Substitutions in a minibinder against a YdhG-like protein

The target is a bacterial YdhG-like domain-containing protein.

Target sequence: MSETNQCESLEAYFNAQPEKTKQALLKLKECNLEVIPNTTELFNYNIPAYTLVEEGKREQQIMIAGYENHVGFYPNSTTIEKFKTELNGNKTGKGTVQFPLDKPLPKELIIKMIKFRLELLNTTKT

Starting binder sequence: SERERLRKELAKLQHEMNILLLLMAQDEDDIAEYRAAGGEESEEKIKSSREDFREYFKQFKAVKKRFDEVLEEFENQ

Predicted complex (target, then binder):
Amino acid sequence: MSETNQCESLEAYFNAQPEKTKQALLKLKECNLEVIPNTTELFNYNIPAYTLVEEGKREQQIMIAGYENHVGFYPNSTTIEKFKTELNGNKTGKGTVQFPLDKPLPKELIIKMIKFRLELLNTTKT
Amino acid sequence: SERERLRKELAKLQHEMNILLLLMAQDEDDIAEYRAAGGEESEEKIKSSREDFREYFKQFKAVKKRFDEVLEEFENQ
């Protein structure tokens, strides 16, 4: 996908979200930008993705998605397992967690998860 | 309109398929990592990841069947 098409796809994706979903999704994006200031925002699997390393491919990206009543956060299975206790109140899959829109987004927890995901990648890469 | 409704449904089903593909890919990443690590604990995690993959694939097939049905209806509009 060309760079121009990705930019249009990202803008269209956020603008197509219901307003509450869009705001929560933007906060989730901000958490990624806070931890990884040099990240690249791109469109992968037709959802926003944030690289953990320069030119990172799928396995080196964190993805987020919007839904009618929640936002999805896709860090990886090891991160979900690491924070299993803190995520006890959320619907989780092996590599995914849902954050409902009727509760505040747990920003501090999300930032910890992104930091852990980044650190995990760095220690296993070399 | 009926065409717009079908277009929105197709977009929703495509999104669901894309998410399922992502989750299956993550399971494959996990299996590769666990194989490299080795040991009895890793073998149990591999089994769990394969079960998870099979469940996502089952869901993917169901969503794809629904997508194909809606697509056929859309193209007949």

All structures and effects on binding described here are computed predictions, not measurements.

1. When N18->Q/L22->A is introduced into the starting design, our first reference, predicted binding is weakened. Both positions lie on the binder's first helix. L22 packs against target Y45, R58, M63 and Y74, whereas alanine reaches only Y45 and M63. Q18 merely grazes the target Y45 that N18 rests on, and the binder shifts. Lost hydrophobic packing is a plausible cause, though the substitutions cannot be separated. The reference stands.

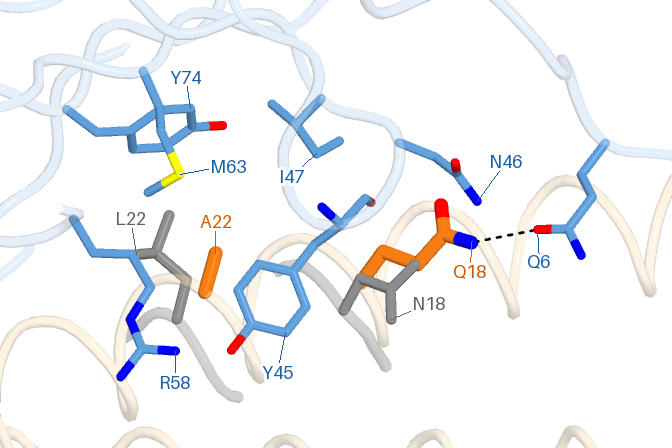
N18->Q/L22->A near target Y45, I47, R58, M63 and Y74, with old side chains in gray, new ones in orange and target residues in blue. In every panel, a dashed line is a polar contact in that particular model; the text goes by what most predictions agree on, which may be fewer bonds.

2. There is reason to expect that S48->K/D52->E makes binding neither stronger nor weaker. On the second helix, K48 gives up the serine's hydrogen bond to target K94, while E52 lies against that lysine as D52 does. Binder D27 and D30 gain salt bridges to target K94, which may compensate. Neither substitution is kept.

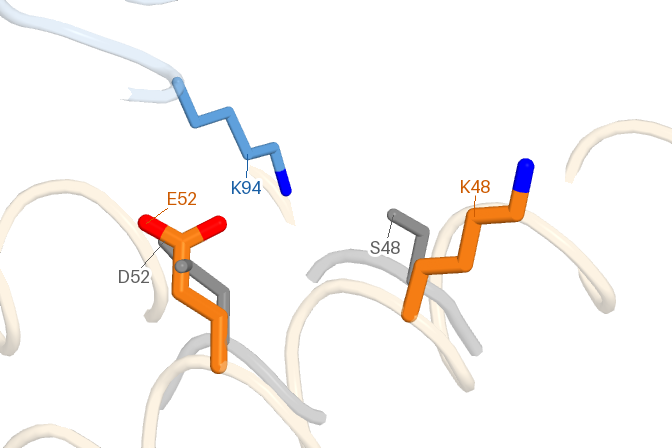
S48->K/D52->E beside target K94.

3. The thing to know about I19->L/D29->N is that it greatly weakens the predicted interaction. In the reference, I19 packs against target I47 and Y74, and D29, farther along the first helix, forms a salt bridge with target R58. The variant has no reliable bound model, so its contacts cannot be read. Either the loss of a β-branched side chain or the loss of the charge could be responsible. The pair is dropped.

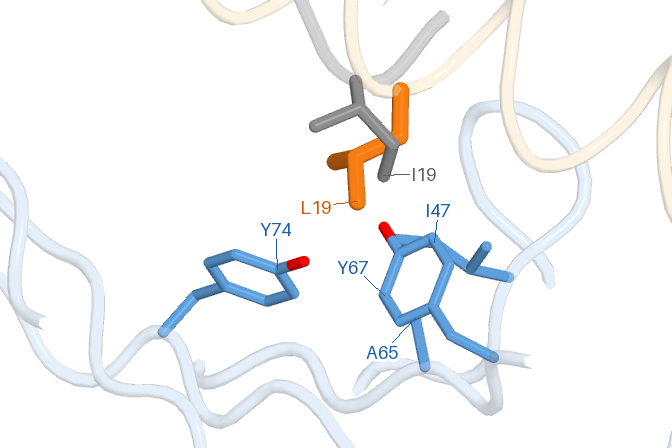
I19->L with target I47, A65, Y67 and Y74.

4. The I19->Y variant, modelled in complex with the target, is seemingly a far weaker binder. Again the binder cannot be placed with confidence. This time position 19 alone is responsible, and a reasonable inference is that the space beside target I47 and Y74 does not suit a large ring with a polar tip. I19 stays in the reference.

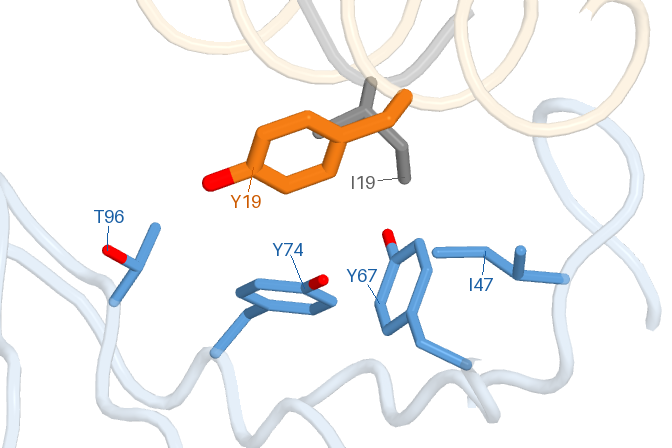
I19->Y with target I47, Y67, Y74 and T96.

5. When L22->Y is introduced, predicted binding is essentially unchanged. The tyrosine keeps the leucine's packing on target Y45, R58 and M63, trades Y74 for N44 and A49, and hydrogen-bonds to N44 and Q61. The binder shifts: its H15 switches hydrogen-bond partner from target Y67 to Y13, and its D30 lets go of target S77. Gains and losses appear to cancel, and the reference is retained.

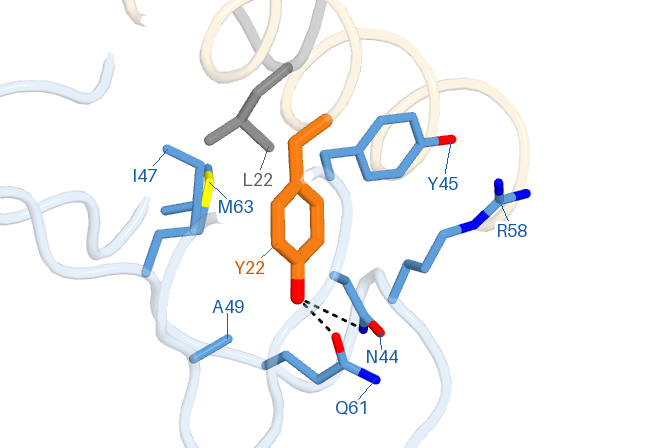
L22->Y among target N44, Y45, A49, R58, Q61 and M63.

6. We expect Q26->N/E33->Q to make binding neither stronger nor weaker. Both first-helix residues are marginal in this pose, with Q26 brushing target R58, Y74 and G95, and E33 brushing target T78. N26 gains a hydrogen bond to target R58, Q33 makes no lasting contact, and binder L22 leaves target Y74. Binder D27 and D30 again pair with target K94, to no net predicted benefit. The variant is set aside.

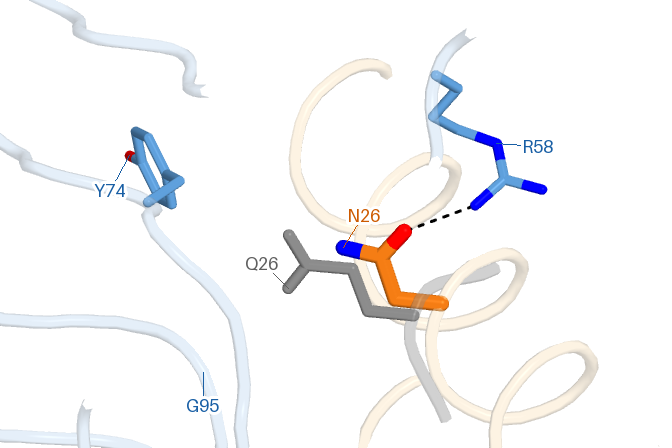
Q26->N near target R58, Y74 and G95.

7. The main point about I19->V/L22->Y is that it strengthens the predicted interaction. Y22 hydrogen-bonds to target N44 and Q61 as in variant 5, and the binder again shifts, bringing its H15 against target Y13 and its Q14 against target Q6. V19 keeps the isoleucine's packing on target I47 and Y74 and adds M63. Since L22->Y alone is neutral, valine makes the difference in this background, perhaps because a smaller β-branched residue lets the helix settle around the tyrosine. This variant becomes the reference.

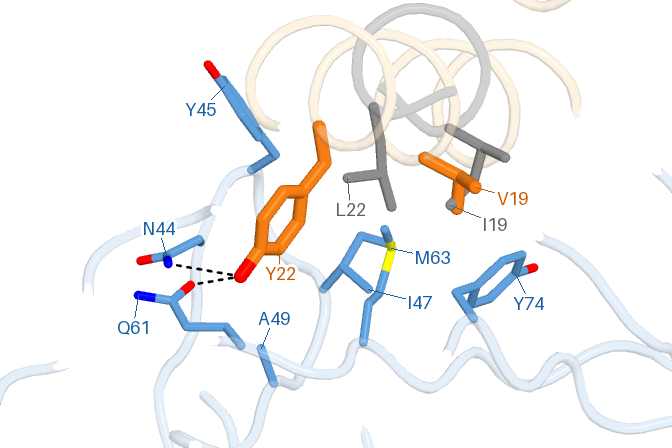
I19->V/L22->Y with target N44, Y45, I47, Q61, M63 and Y74.

8. Modelled with the target, the L10->R/A25->K variant appears to be a weaker binder. On the first helix, L10 only skims target N5, and R10 finds no stable partner. A25 sits against target R58, and lysine there also reaches Y45, but brings a positive charge close to the arginine. Binder Y22 loses its hydrogen bond to target N44, and binder Q14 leaves target Q6. Crowding or repulsion at position 25 may contribute. Neither substitution is kept.

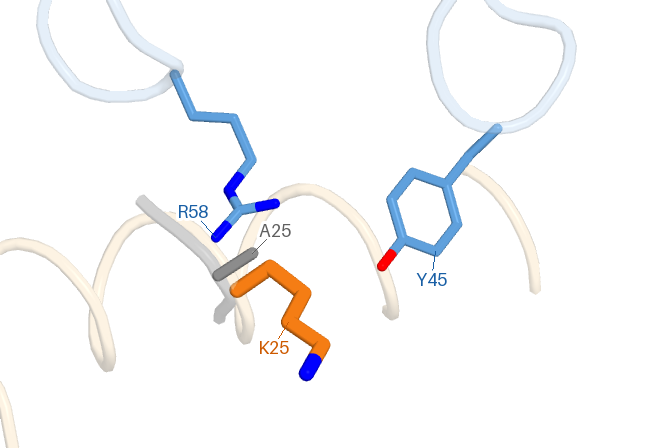
A25->K beside target Y45 and R58.

9. When A25->V/Q26->H is introduced, predicted binding is greatly weakened. V25 lies against target R58 much as alanine does. Q26, no longer marginal in the current reference, hydrogen-bonds to the backbone of target R58 and Q61 and packs on R58 and E59. Histidine retains only the E59 contact, and the bond from binder Y22 to target N44 also goes. The rigid ring probably cannot stand in for the flexible amide, although V25 may share the blame. The reference stands.

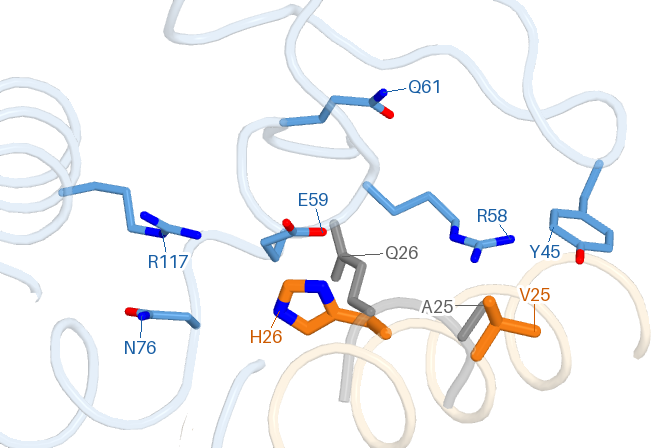
A25->V/Q26->H near target Y45, R58, E59 and Q61.

10. There is reason to expect that H15->L/E55->K makes binding much weaker. H15, on the first helix, hydrogen-bonds to target Y13 and packs against Y13, I47 and Y67. Leucine cannot make that bond and touches only I47. Position 55, on the second helix, has no persistent target contact with either charge. The contacts therefore point to position 15, though an indirect effect of the charge reversal is possible. The pair is dropped.

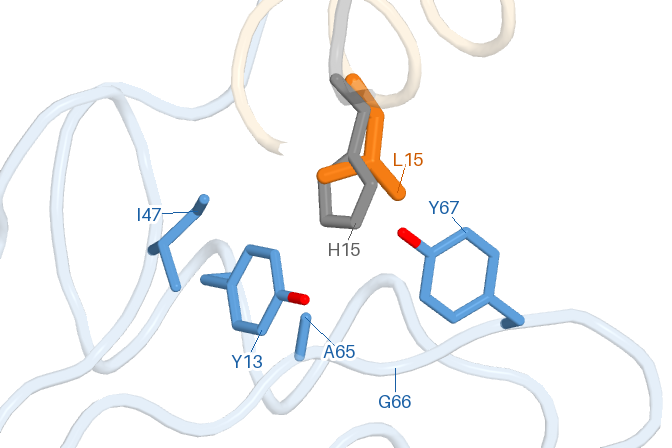
H15->L with target Y13, I47, G66 and Y67.

11. The thing to know about H15->N is that it strengthens the predicted interaction. Asparagine gives up packing on target Y13 and I47, but keeps the hydrogen bond to Y13 and the contact with Y67, and adds a hydrogen bond to the backbone of G66. Binder K12, Y22 and Q26 also gain packing on target Y67, I47 and M63, respectively. Together with variant 10, this suggests that well-placed polar groups matter more here than hydrophobic bulk. N15 joins the reference.

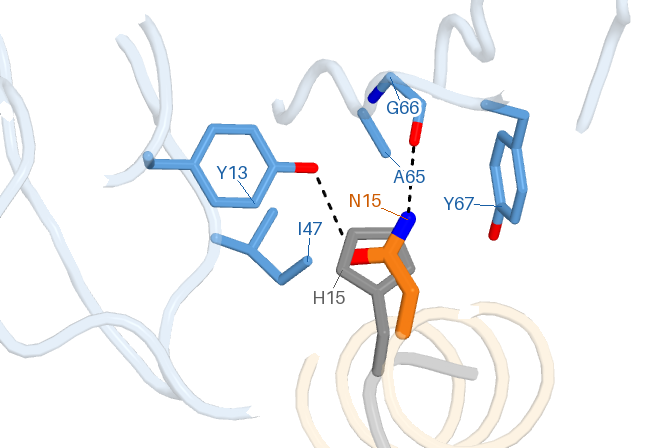
H15->N with target Y13, I47, G66 and Y67.

12. The E16->K/Q26->M variant, modelled on the target, is seemingly a weaker binder. E16, on the first helix, lightly touches target Y67, and K16 loses even that. Methionine has about the reach of glutamine but no amide, so M26 forfeits the hydrogen bonds to the backbone of target R58 and Q61 and packs only on R58. Binder K12 and N15 leave target Y67, and binder Y22 loses its bond to target N44. New packing of binder L23 on target T96 apparently does not make up for this. The reference is retained.

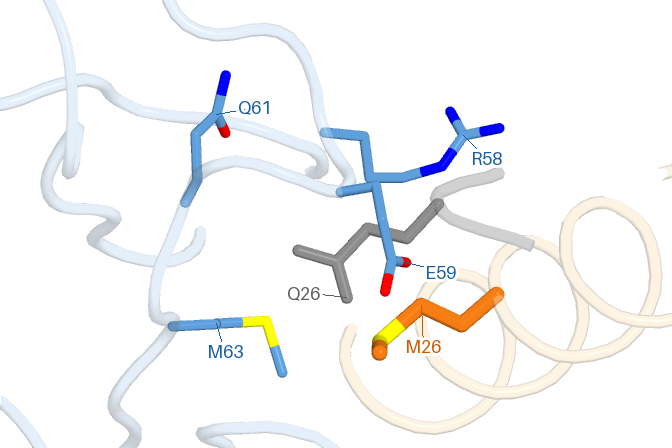
Q26->M near target R58, E59, Q61 and M63.

13. When S49->T/D52->E is introduced, predicted binding is improved. Neither S49 nor T49 holds a contact with the target in this pose. E52 keeps the aspartate's hydrogen bond to target S77 and its packing on K94, but lacks its salt bridge to that lysine. Nearby on the second helix, binder Y56 moves its hydrogen bond from the backbone of target K94 to that of G95. These contacts do not explain the gain, and neither substitution is tested alone. Both are carried into the new reference.

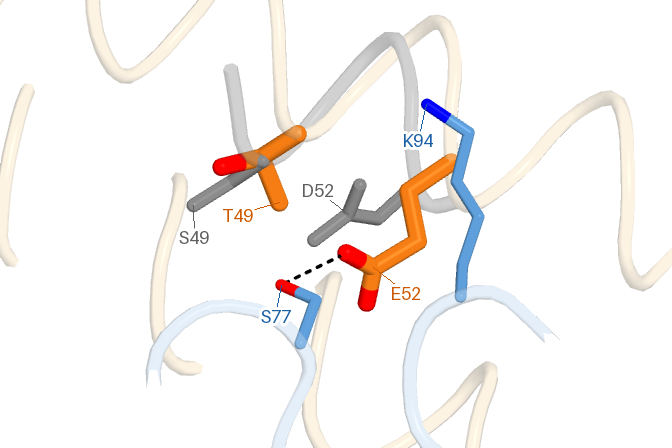
S49->T/D52->E near target S77 and K94.

14. We expect L21->T/S48->D to leave binding neither stronger nor weaker. On the first helix, T21 rests against target Y45 as L21 does, so this contact seems not to need a large hydrophobic residue. Position 48 makes no lasting contact with the target as either serine or aspartate. The reference stands.

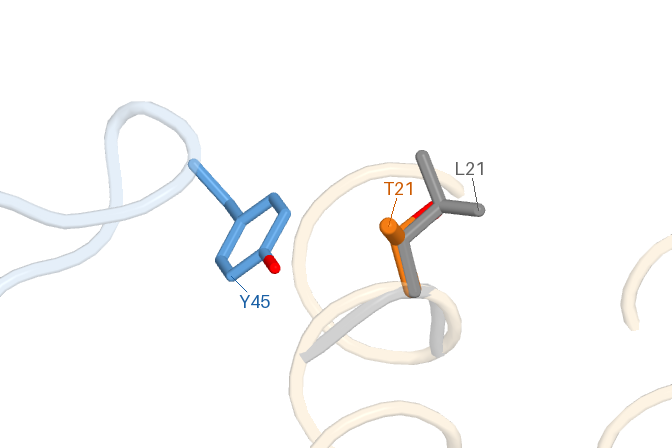
L21->T beside target Y45.

15. The main point about L23->A is that it greatly weakens the predicted interaction. L23 packs from the first helix against target M63 and Y74, while alanine only grazes M63. Binder Q26 also loses target M63, binder Q14 loses target Q6, and binder Y56 returns from the backbone of target G95 to that of K94. The leucine likely both covers a hydrophobic patch and steadies the pose. L23 is retained.

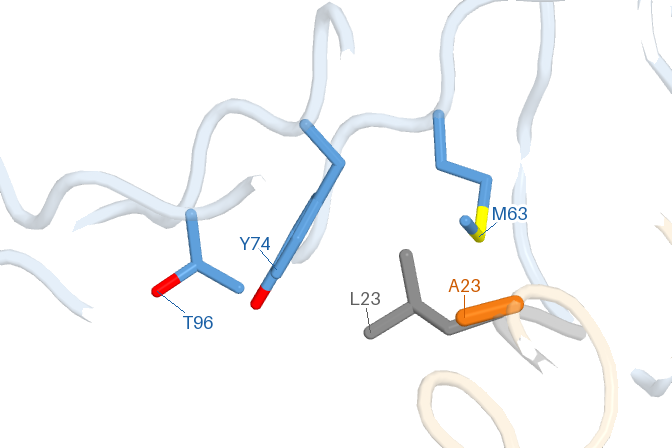
L23->A with target M63, Y74 and T96.

16. Modelled in the complex, the Q26->M/N76->A variant appears to be a far weaker binder. Binder position 76, at the end of the second helix, has no stable target contact before or after. As in variant 12, M26 loses the bonds to the backbone of target R58 and Q61, and binder K12 and N15 leave target Y67. Binder Y22 also comes off target I47. The repeated pattern implicates the missing glutamine amide, although Q26->M is never tested alone. The pair is dropped.

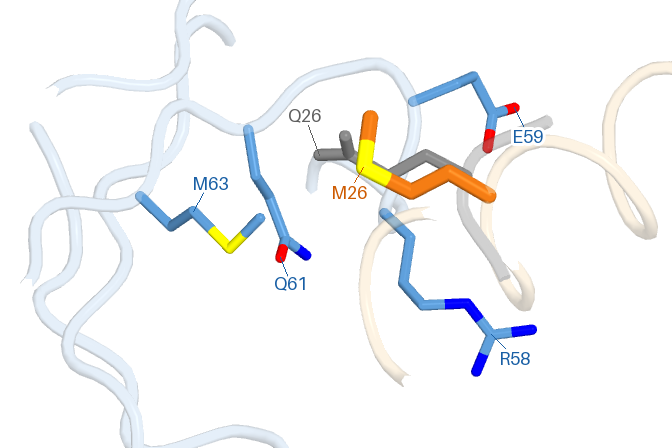
Q26->M with target R58, E59, Q61 and M63.

17. When E4->A/L21->T is introduced, predicted binding is essentially unchanged. Position 4, near the start of the first helix, does not engage the target with either side chain. T21 again preserves the leucine's contact with target Y45, supporting the view that this position is tolerant. Neither substitution is kept.

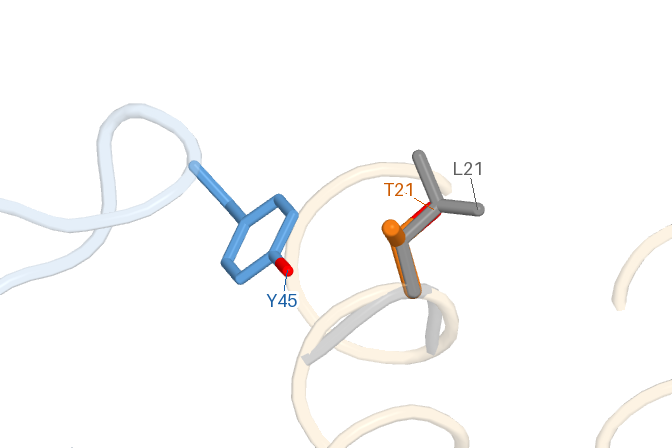
L21->T against target Y45.

The best design is variant 13, which carries H15->N/I19->V/L22->Y/S49->T/D52->E relative to the start. Its interface is modelled with confidence, and it is predicted to bind far better than the starting design.

Final binder sequence: SERERLRKELAKLQNEMNVLLYLMAQDEDDIAEYRAAGGEESEEKIKSTREEFREYFKQFKAVKKRFDEVLEEFENQ

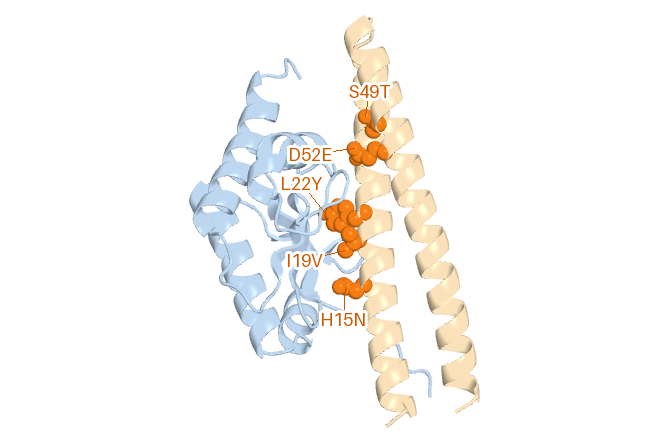
The whole final complex, with the target in pale blue, the binder in pale orange and side chains that differ from the start as orange spheres.

For this target, the predictions favor a first helix that combines a hydrophobic center with specific hydrogen bonds on either side. In the center, they favor a small β-branched valine at binder position 19 against target I47 and Y74, and a leucine at 23 against target M63 and Y74. Tyrosine at 22, paired with V19, packs across target Y45, R58 and M63 while bonding to N44 and Q61. On one side, a short amide at 15 reaches target Y13 and the G66 backbone. On the other, glutamine at 26 reaches the backbone of target R58 and Q61.

Binder N18 on target Y45 and the salt bridge from binder D29 to target R58 are worth keeping, though neither is tested alone. The second helix contributes through E52, at target S77 and K94, and Y56, at the target G95 backbone. The favored design also has T49, whose role is unclear. Binder positions 4, 21 and 48 appear tolerant of the substitutions tried.

The predictions argue most directly against tyrosine at binder position 19 and alanine at 23. From paired substitutions, they also disfavor leucine at 15 or 19, alanine at 22, lysine or valine in place of A25, and methionine or histidine at 26.